Interviewer: The target is a DUF6966 domain-containing protein from Pseudomonadota.

Target sequence: MDHRVSELATLVQEASDLLRRHSVTFWADWLGDDAARIRQLDFSGIEHLLSAYGGMGSLTDVYICPQSGHAIEAKNVESVNARLGSLLNRMYDGAKQLSREEFAATRRDPAI

Starting minibinder: DEFEERFNDLERYYSRYGGNPEEFFRSLYGSFSYRYEQGKLSEEEYRLYIEVLEEFRRYVEERQ

Predicted complex (target, then binder):
């Protein structure tokens, strides 16, 4: 049983839901698609998720605040972004671990 | 090189965006401004990001 795959899909869906609640629809859609793929054991969802990290304009450049036009009150900005940051970090770590293990398994037992 | 790398990153994400361009730019301007005010970006990083974003905005507007 690989509950880490199920756990990752749950984290990615939670991040998607958080972003959608605050009208960050582009990234909410991106993550929702990845969560669905991961839950169906389509590991292309992991690579697609990882492609959202790093670089200018990436998922990690998102900051939910009124100045960015997001649906949020100023009093909630610190707590909401702290939760987003935590989710994104846990998602990255889980995705990298699974990706690394898949790569190692492929090298150890290459296909025919 | 640093400028070009970031410009290309923006183009990559923008090409997948598909939404209102003004929302794309407002989101990034707001994020960088807020993080700079919070002391989470150096003055040099902030200036570079804004310069790249303004150049990319011109690039996008010229193709509309």
């Amino acid at each position: 049983m690989d509950h880490r795959v199920s756990e990752l899909a749950t984290l990615v869906q939670e991040a998607s839901d958080l972003l959608r609640r605050h009208s960050v629809t582009f990234w909410a859609d991106w993550l929702g698609d990845d969560a669905a793929r991961i839950r169906q054991l389509d590991f292309s969802g992991i690579e697609h998720l990882l492609s959202a990290y790093g670089g200018m304009g990436s998922l990690t450049d998102v900051y939910i605040c009124p100045q960015s036009g997001h649906a949020i009150e100023a009093k909630n900005v610190e707590s909401v972004n702290a939760r987003l940051g935590s989710l994104l970090n846990r998602m990255y770590d889980g995705a990298k671990q699974l990706s690394r293990e898949e790569f190692a398994a492929t090298r150890r037992d290459p296909a025919i | 090189d640093e400028f070009e790398e970031r410009f290309n990153d923006l183009e990559r994400y923008y090409s997948r965006y598909g939404g209102n361009p003004e929302e794309f730019f407002r989101s990034l301007y707001g994020s960088f401004s807020y993080r700079y005010e919070q002391g989470k970006l150096s003055e040099e990083e902030y200036r570079l990001y804004i310069e790249v974003l303004e150049e990319f905005r011109r690039y996008v507007e010229e193709r509309q």

Designer: Every structure and outcome here is a computed prediction, with no binding measured.

Interviewer: What do L28A in the binder's second helix and L53R in its third do?

Designer: Predicted affinity is far lower. In the parent, the best design so far, L28 rests against target G57 and L53 against target M56. The variant cannot be placed reliably. Shrinking one leucine and replacing the other with a charged residue may spoil a nonpolar seat for that target loop.

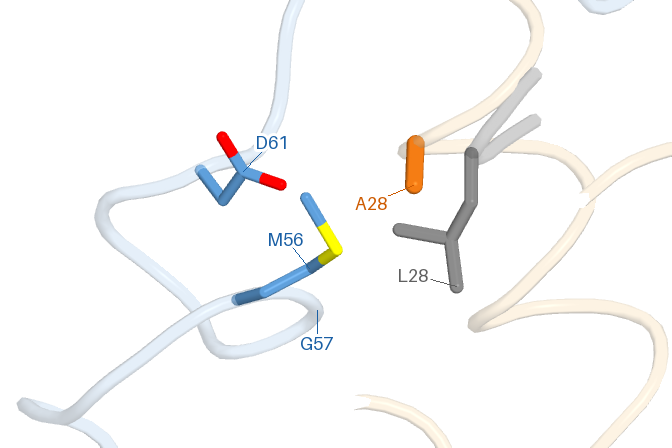
L28A near target M56, G57 and D61, with the old side chain gray, the new one orange and target residues blue. These views use one predicted model apiece and draw its polar contacts as dashes; only those that persist from model to model count as bonds in the text.

Interviewer: How about L10Y, L28H and Y49N, one in each helix?

Designer: They lower predicted affinity. Binder Y10 keeps target M56 and adds G57, which H28 also touches, but the small, polar N49 only grazes M56. Binder D9 and Y13 lose hydrogen bonds to that loop's backbone, suggesting a poorer fit around it.

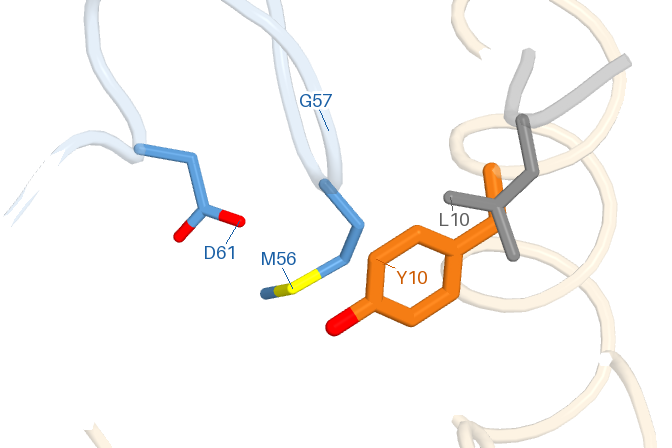
L10Y beside target M56, G57 and D61.

Interviewer: And S27T with F32L, both in helix 2?

Designer: The pair has lower predicted affinity. T27 keeps the backbone hydrogen bond to target S68 but loses the bond to H70. Where the F32 ring lies against target M56 and D61, leucine scarcely reaches M56. Either loss could matter.

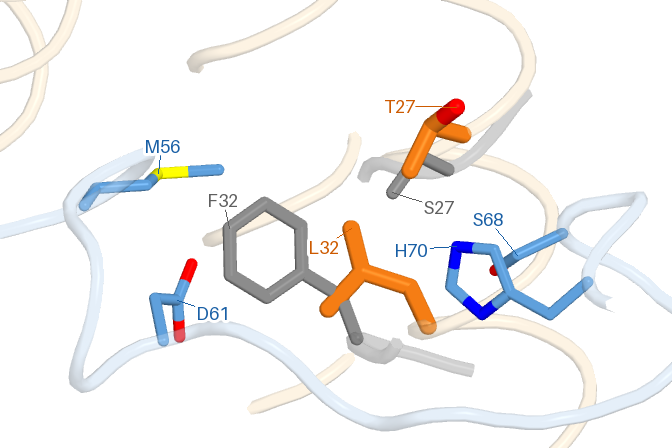
S27T and F32L with target M56, D61, S68 and H70.

Interviewer: What comes of L10T and R16Y in helix 1, plus Y49I?

Designer: Much lower predicted affinity, with no dependable binding arrangement. The parent's L10 and Y49 touch target M56, while R16 lies against target F26 and W30. Shorter, branched side chains may cover the methionine poorly, though no substitution is isolated here.

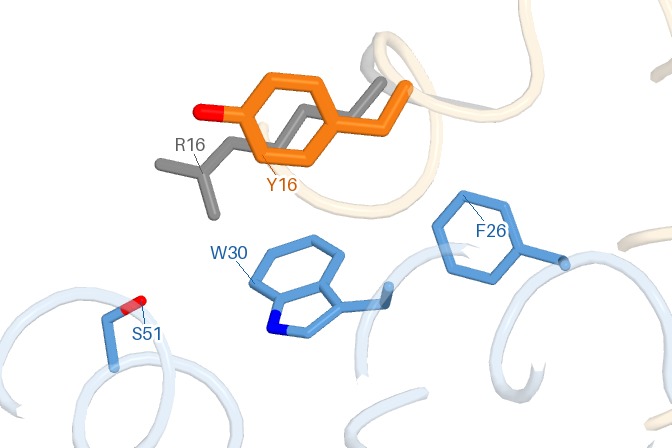
R16Y near target F26, W30 and S51.

Interviewer: What about R6A in helix 1 and R26K in helix 2?

Designer: Predicted affinity is about the same, so the parent stays. A6 still touches target M56, and lysine, long and positive like arginine, still lies along target S68 and G69. Neither arginine seems essential.

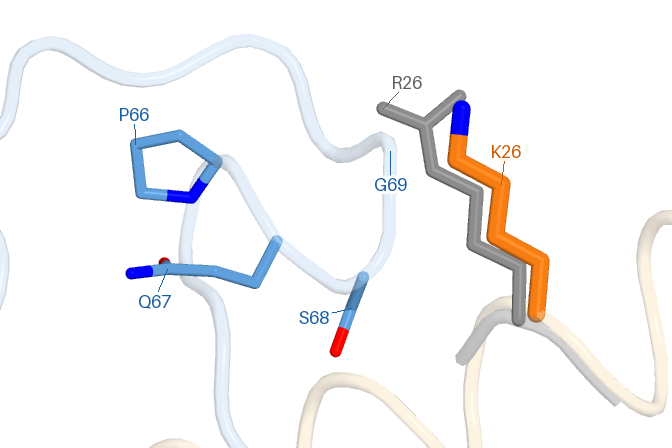
R26K alongside target P66, Q67, S68 and G69.

Interviewer: Suppose R26K comes with L10Y and Y17L in helix 1.

Designer: Then predicted affinity is far lower, and the complex is too uncertain to read. In the parent, L10 meets target M56 and Y17 meets target F26. Since K26 is tolerated in the previous trial, I suspect added bulk at 10 or the missing ring at 17.

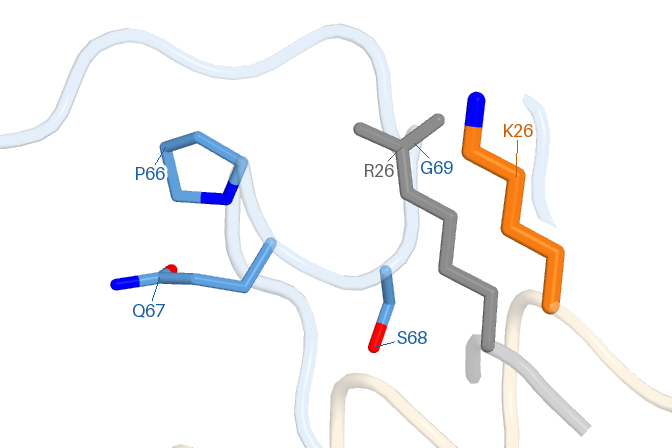
R26K with target residues P66 through G69.

Interviewer: And R26K with its neighbor S27N?

Designer: Predicted affinity hardly moves, and neither is kept. K26 preserves the arginine's contacts. N27 retains the hydrogen bonds to target S68 and H70, adds one to the S68 backbone and leans on H70. Those extra contacts bring no evident benefit.

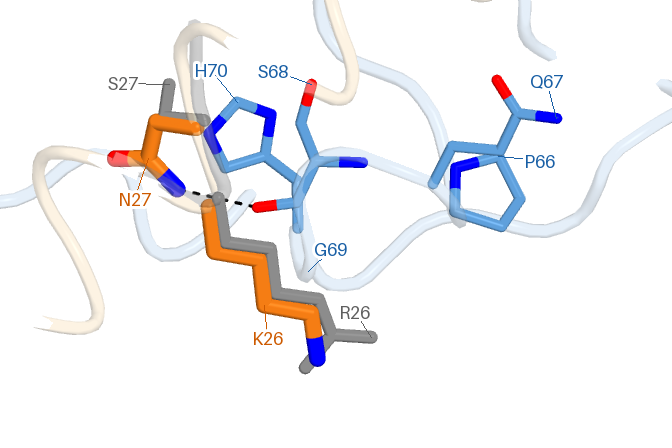
R26K and S27N beside target residues P66 through H70.

Interviewer: How does S31M in helix 2 fare with L53M?

Designer: It comes out lower in predicted affinity. M53 still touches target M56. M31 reaches target V62, Y63 and H70 but gives up serine's hydrogen bond to the D61 backbone. Binder R26 and S27 also lose contacts, so the bulk may push helix 2 away.

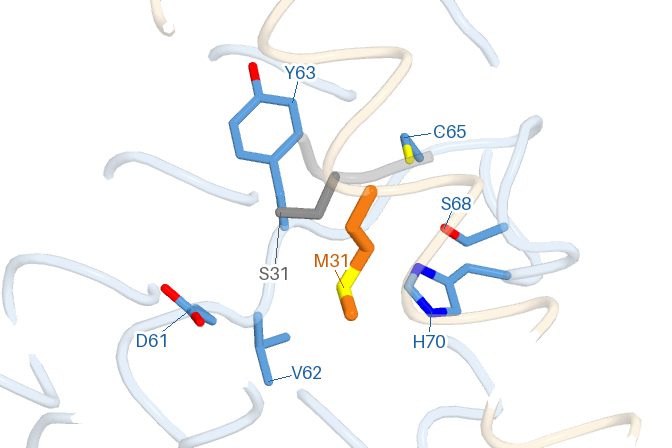
S31M among target D61, V62, Y63, C65, S68 and H70.

Interviewer: What of L28M and Y34L in helix 2, with Y49L?

Designer: Predicted affinity is lower. M28 adds target M56 to its G57 contact, and L49 retains M56. L34 keeps target Y63 but trades V77 for C65 and Q67. Leucines may cover less surface than the tyrosine rings, though the contacts don't single out a cause.

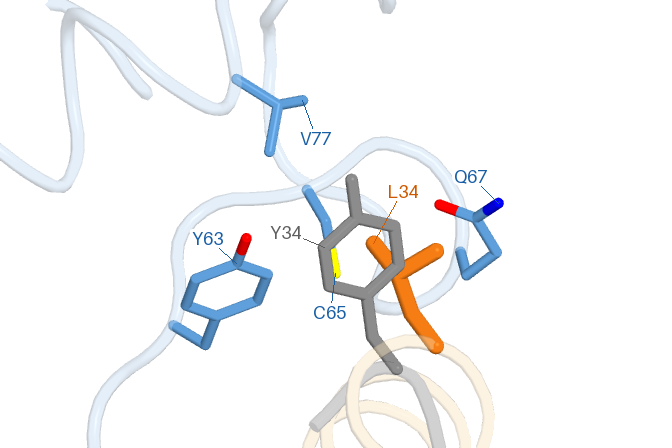
Y34L near target Y63, C65, Q67 and V77.

Interviewer: What happens with S31G and F32Y in helix 2?

Designer: Predicted affinity is far higher, and this becomes the parent. Y32 keeps the ring against target M56 and D61 and adds a hydrogen bond to D61, presumably through its hydroxyl. G31 loses serine's bond to the D61 backbone but keeps its own backbone bond to target S68. Glycine may let the helix sit closer, although the two substitutions' contributions cannot be separated.

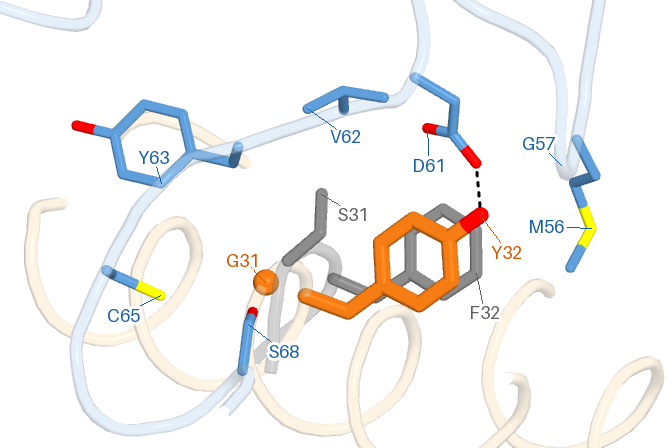
S31G and F32Y with target M56, G57, D61, V62, Y63, C65 and S68.

Interviewer: On that parent, what do L10A and L28Q do?

Designer: They give lower predicted affinity. A10 still touches target M56, while Q28 exchanges packing against target G57 for a hydrogen bond to D61. That bond probably does not repay the nonpolar bulk lost with the leucines.

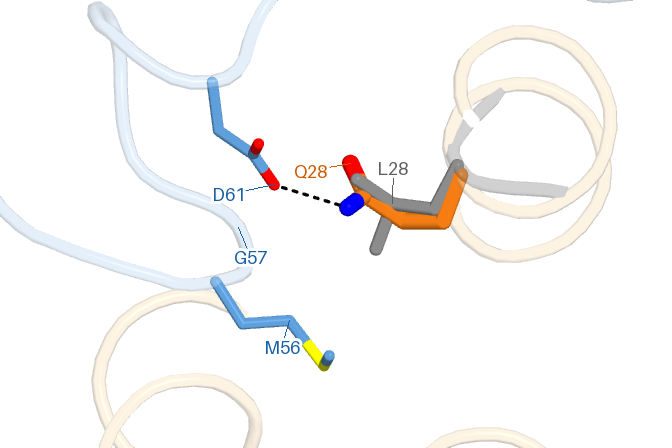
L28Q beside target M56, G57 and D61.

Interviewer: And G30Q with R35L, in helix 2?

Designer: Predicted affinity drops sharply, leaving no trustworthy placement. The parent's R35 forms a salt bridge with target D61, hydrogen bonds to its backbone and lies against Y63. Leucine's side chain can make neither polar interaction. Binder G30 just brushes target C65, Q67 and S68, where glutamine might be crowded.

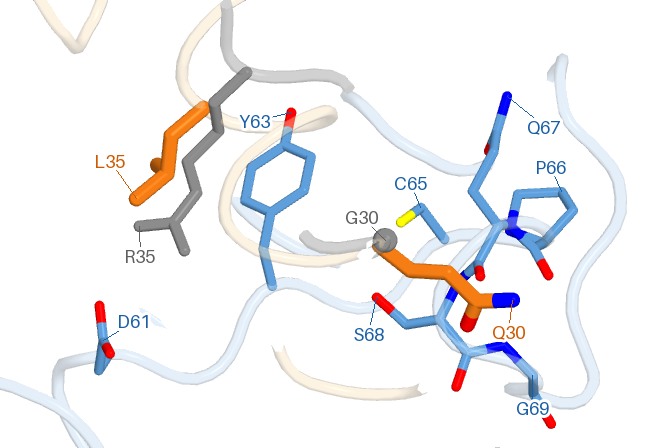
R35L and G30Q overlaid on the parent's pose, with target D61, Y63 and C65 through G69.

Interviewer: How about L28A, Y34F and R35Y together?

Designer: Predicted affinity is much lower, and the new contacts cannot be determined. The parent's L28 meets target G57, and its Y34 spans target Y63, C65, Q67 and V77. Both L28A and removal of R35's charge appear in earlier steep declines, so I suspect them more than the lost hydroxyl at 34.

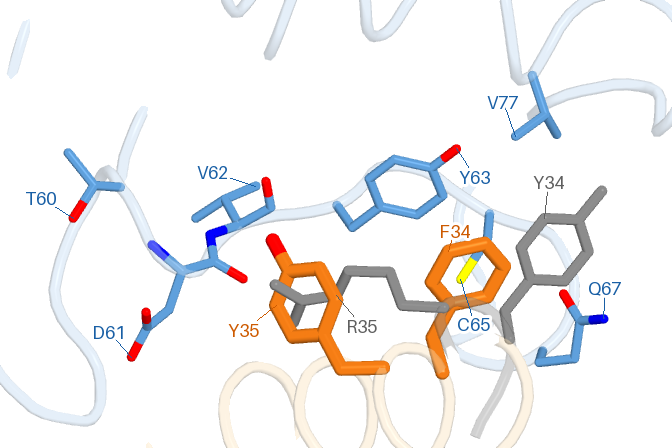
Y34F and R35Y near target T60 through Y63, C65, Q67 and V77.

Interviewer: What follows from R6Y and R16A in helix 1, with N20R in the adjoining loop?

Designer: Higher predicted affinity, so all three join the parent. Y6 touches target M56 as arginine does, perhaps giving it a better nonpolar face. A16 largely gives up the contact with target W30, and neither residue at 20 touches the target consistently. The contacts don't clearly explain the gain.

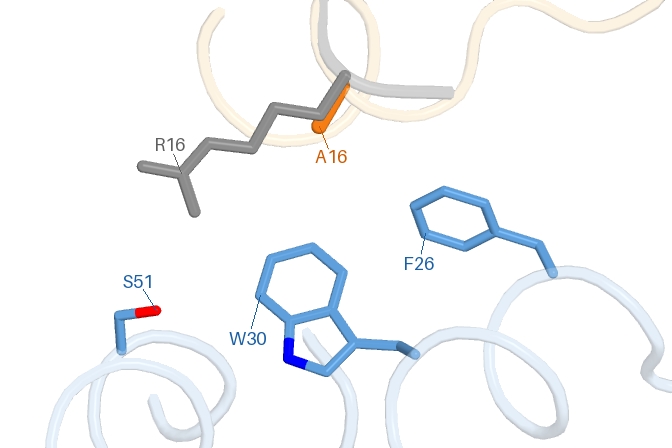
R16A beside target F26, W30 and S51.

Interviewer: What about E2L, early in helix 1, with S27N?

Designer: That lowers predicted affinity. Position 2 has no lasting target contact either way, and N27 makes the same backbone bond to target S68 as serine. Binder D9 and L53 even gain contacts with target M56, so the interface offers no obvious reason.

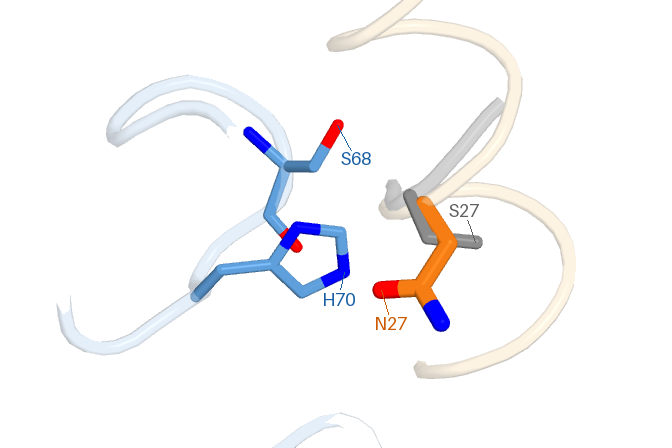
S27N with target S68 and H70.

Interviewer: And N8E with Y13A, both in helix 1?

Designer: Predicted affinity is lower than the parent's. Neither residue at 8 engages the target steadily. Y13 lies against target W27, A52, G57 and S58 and hydrogen bonds to the S51 backbone, whereas alanine reaches only G57. Binder R12 loses its bond to S51 too.

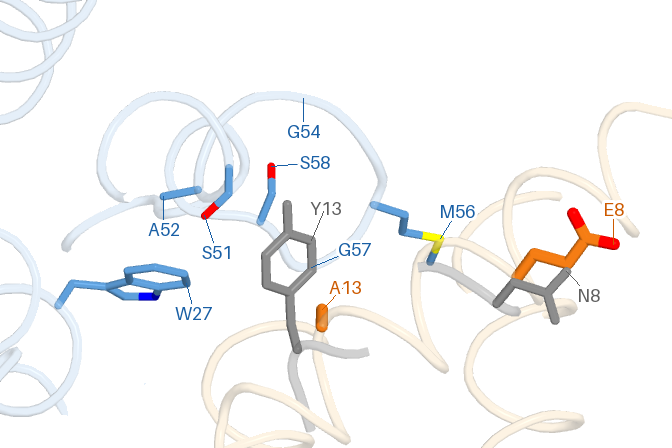
Y13A and N8E with target W27, S51, A52, G54, M56, G57 and S58.

Interviewer: What if Y13A is paired with S27N?

Designer: Again, predicted affinity is lower. N27 keeps the backbone bond to target S68, A13 touches only target G57, and binder R12 and Y49 lose their holds on target S51 and M56. The repeated loss implicates the missing tyrosine, though Y13A is never tried alone.

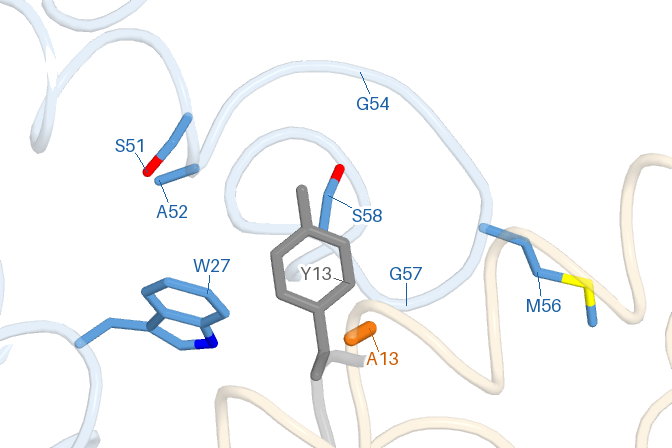
Y13A among target W27, S51, A52, G54, M56, G57 and S58.

Interviewer: Which design is best overall?

Designer: The one carrying R6Y, R16A, N20R, S31G and F32Y. Its predicted affinity is far higher than the starting design's, and its interface is modelled with confidence.

Its sequence: DEFEEYFNDLERYYSAYGGRPEEFFRSLYGGYSYRYEQGKLSEEEYRLYIEVLEEFRRYVEERQ

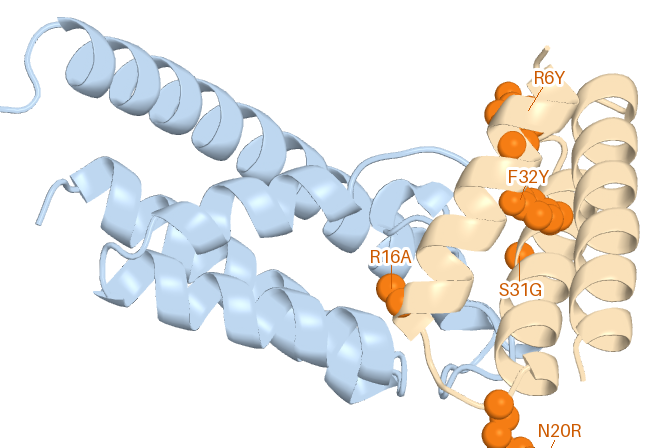
The whole final complex, with the target pale blue, the binder pale orange and side chains that differ from the start as orange spheres.

Interviewer: What does this target want from a binder?

Designer: The predictions favor a nonpolar, aromatic surround for target M56 and G57, supplied by binder Y6, L10, L28, Y32, Y49 and V52. Beside it, they favor a large ring at binder 13 against target W27 and A52, with binder Y17 on target F26.

At target D61, the preferred partners are binder Y32 for a hydrogen bond and R35 for a salt bridge. Binder Y34 covers target Y63 and V77, while small residues at binder 27 and 31 accompany backbone bonds to target S68. Binder positions 6 and 26 appear more forgiving, and 16 can be small.

Because the substitutions come in groups, these individual roles are inferences. Still, the predictions argue against shrinking L10, Y13 or L28, making those leucines polar, dropping the rings at 32 and 49, adding bulk at 30 or 31, or removing the positive charge at 35.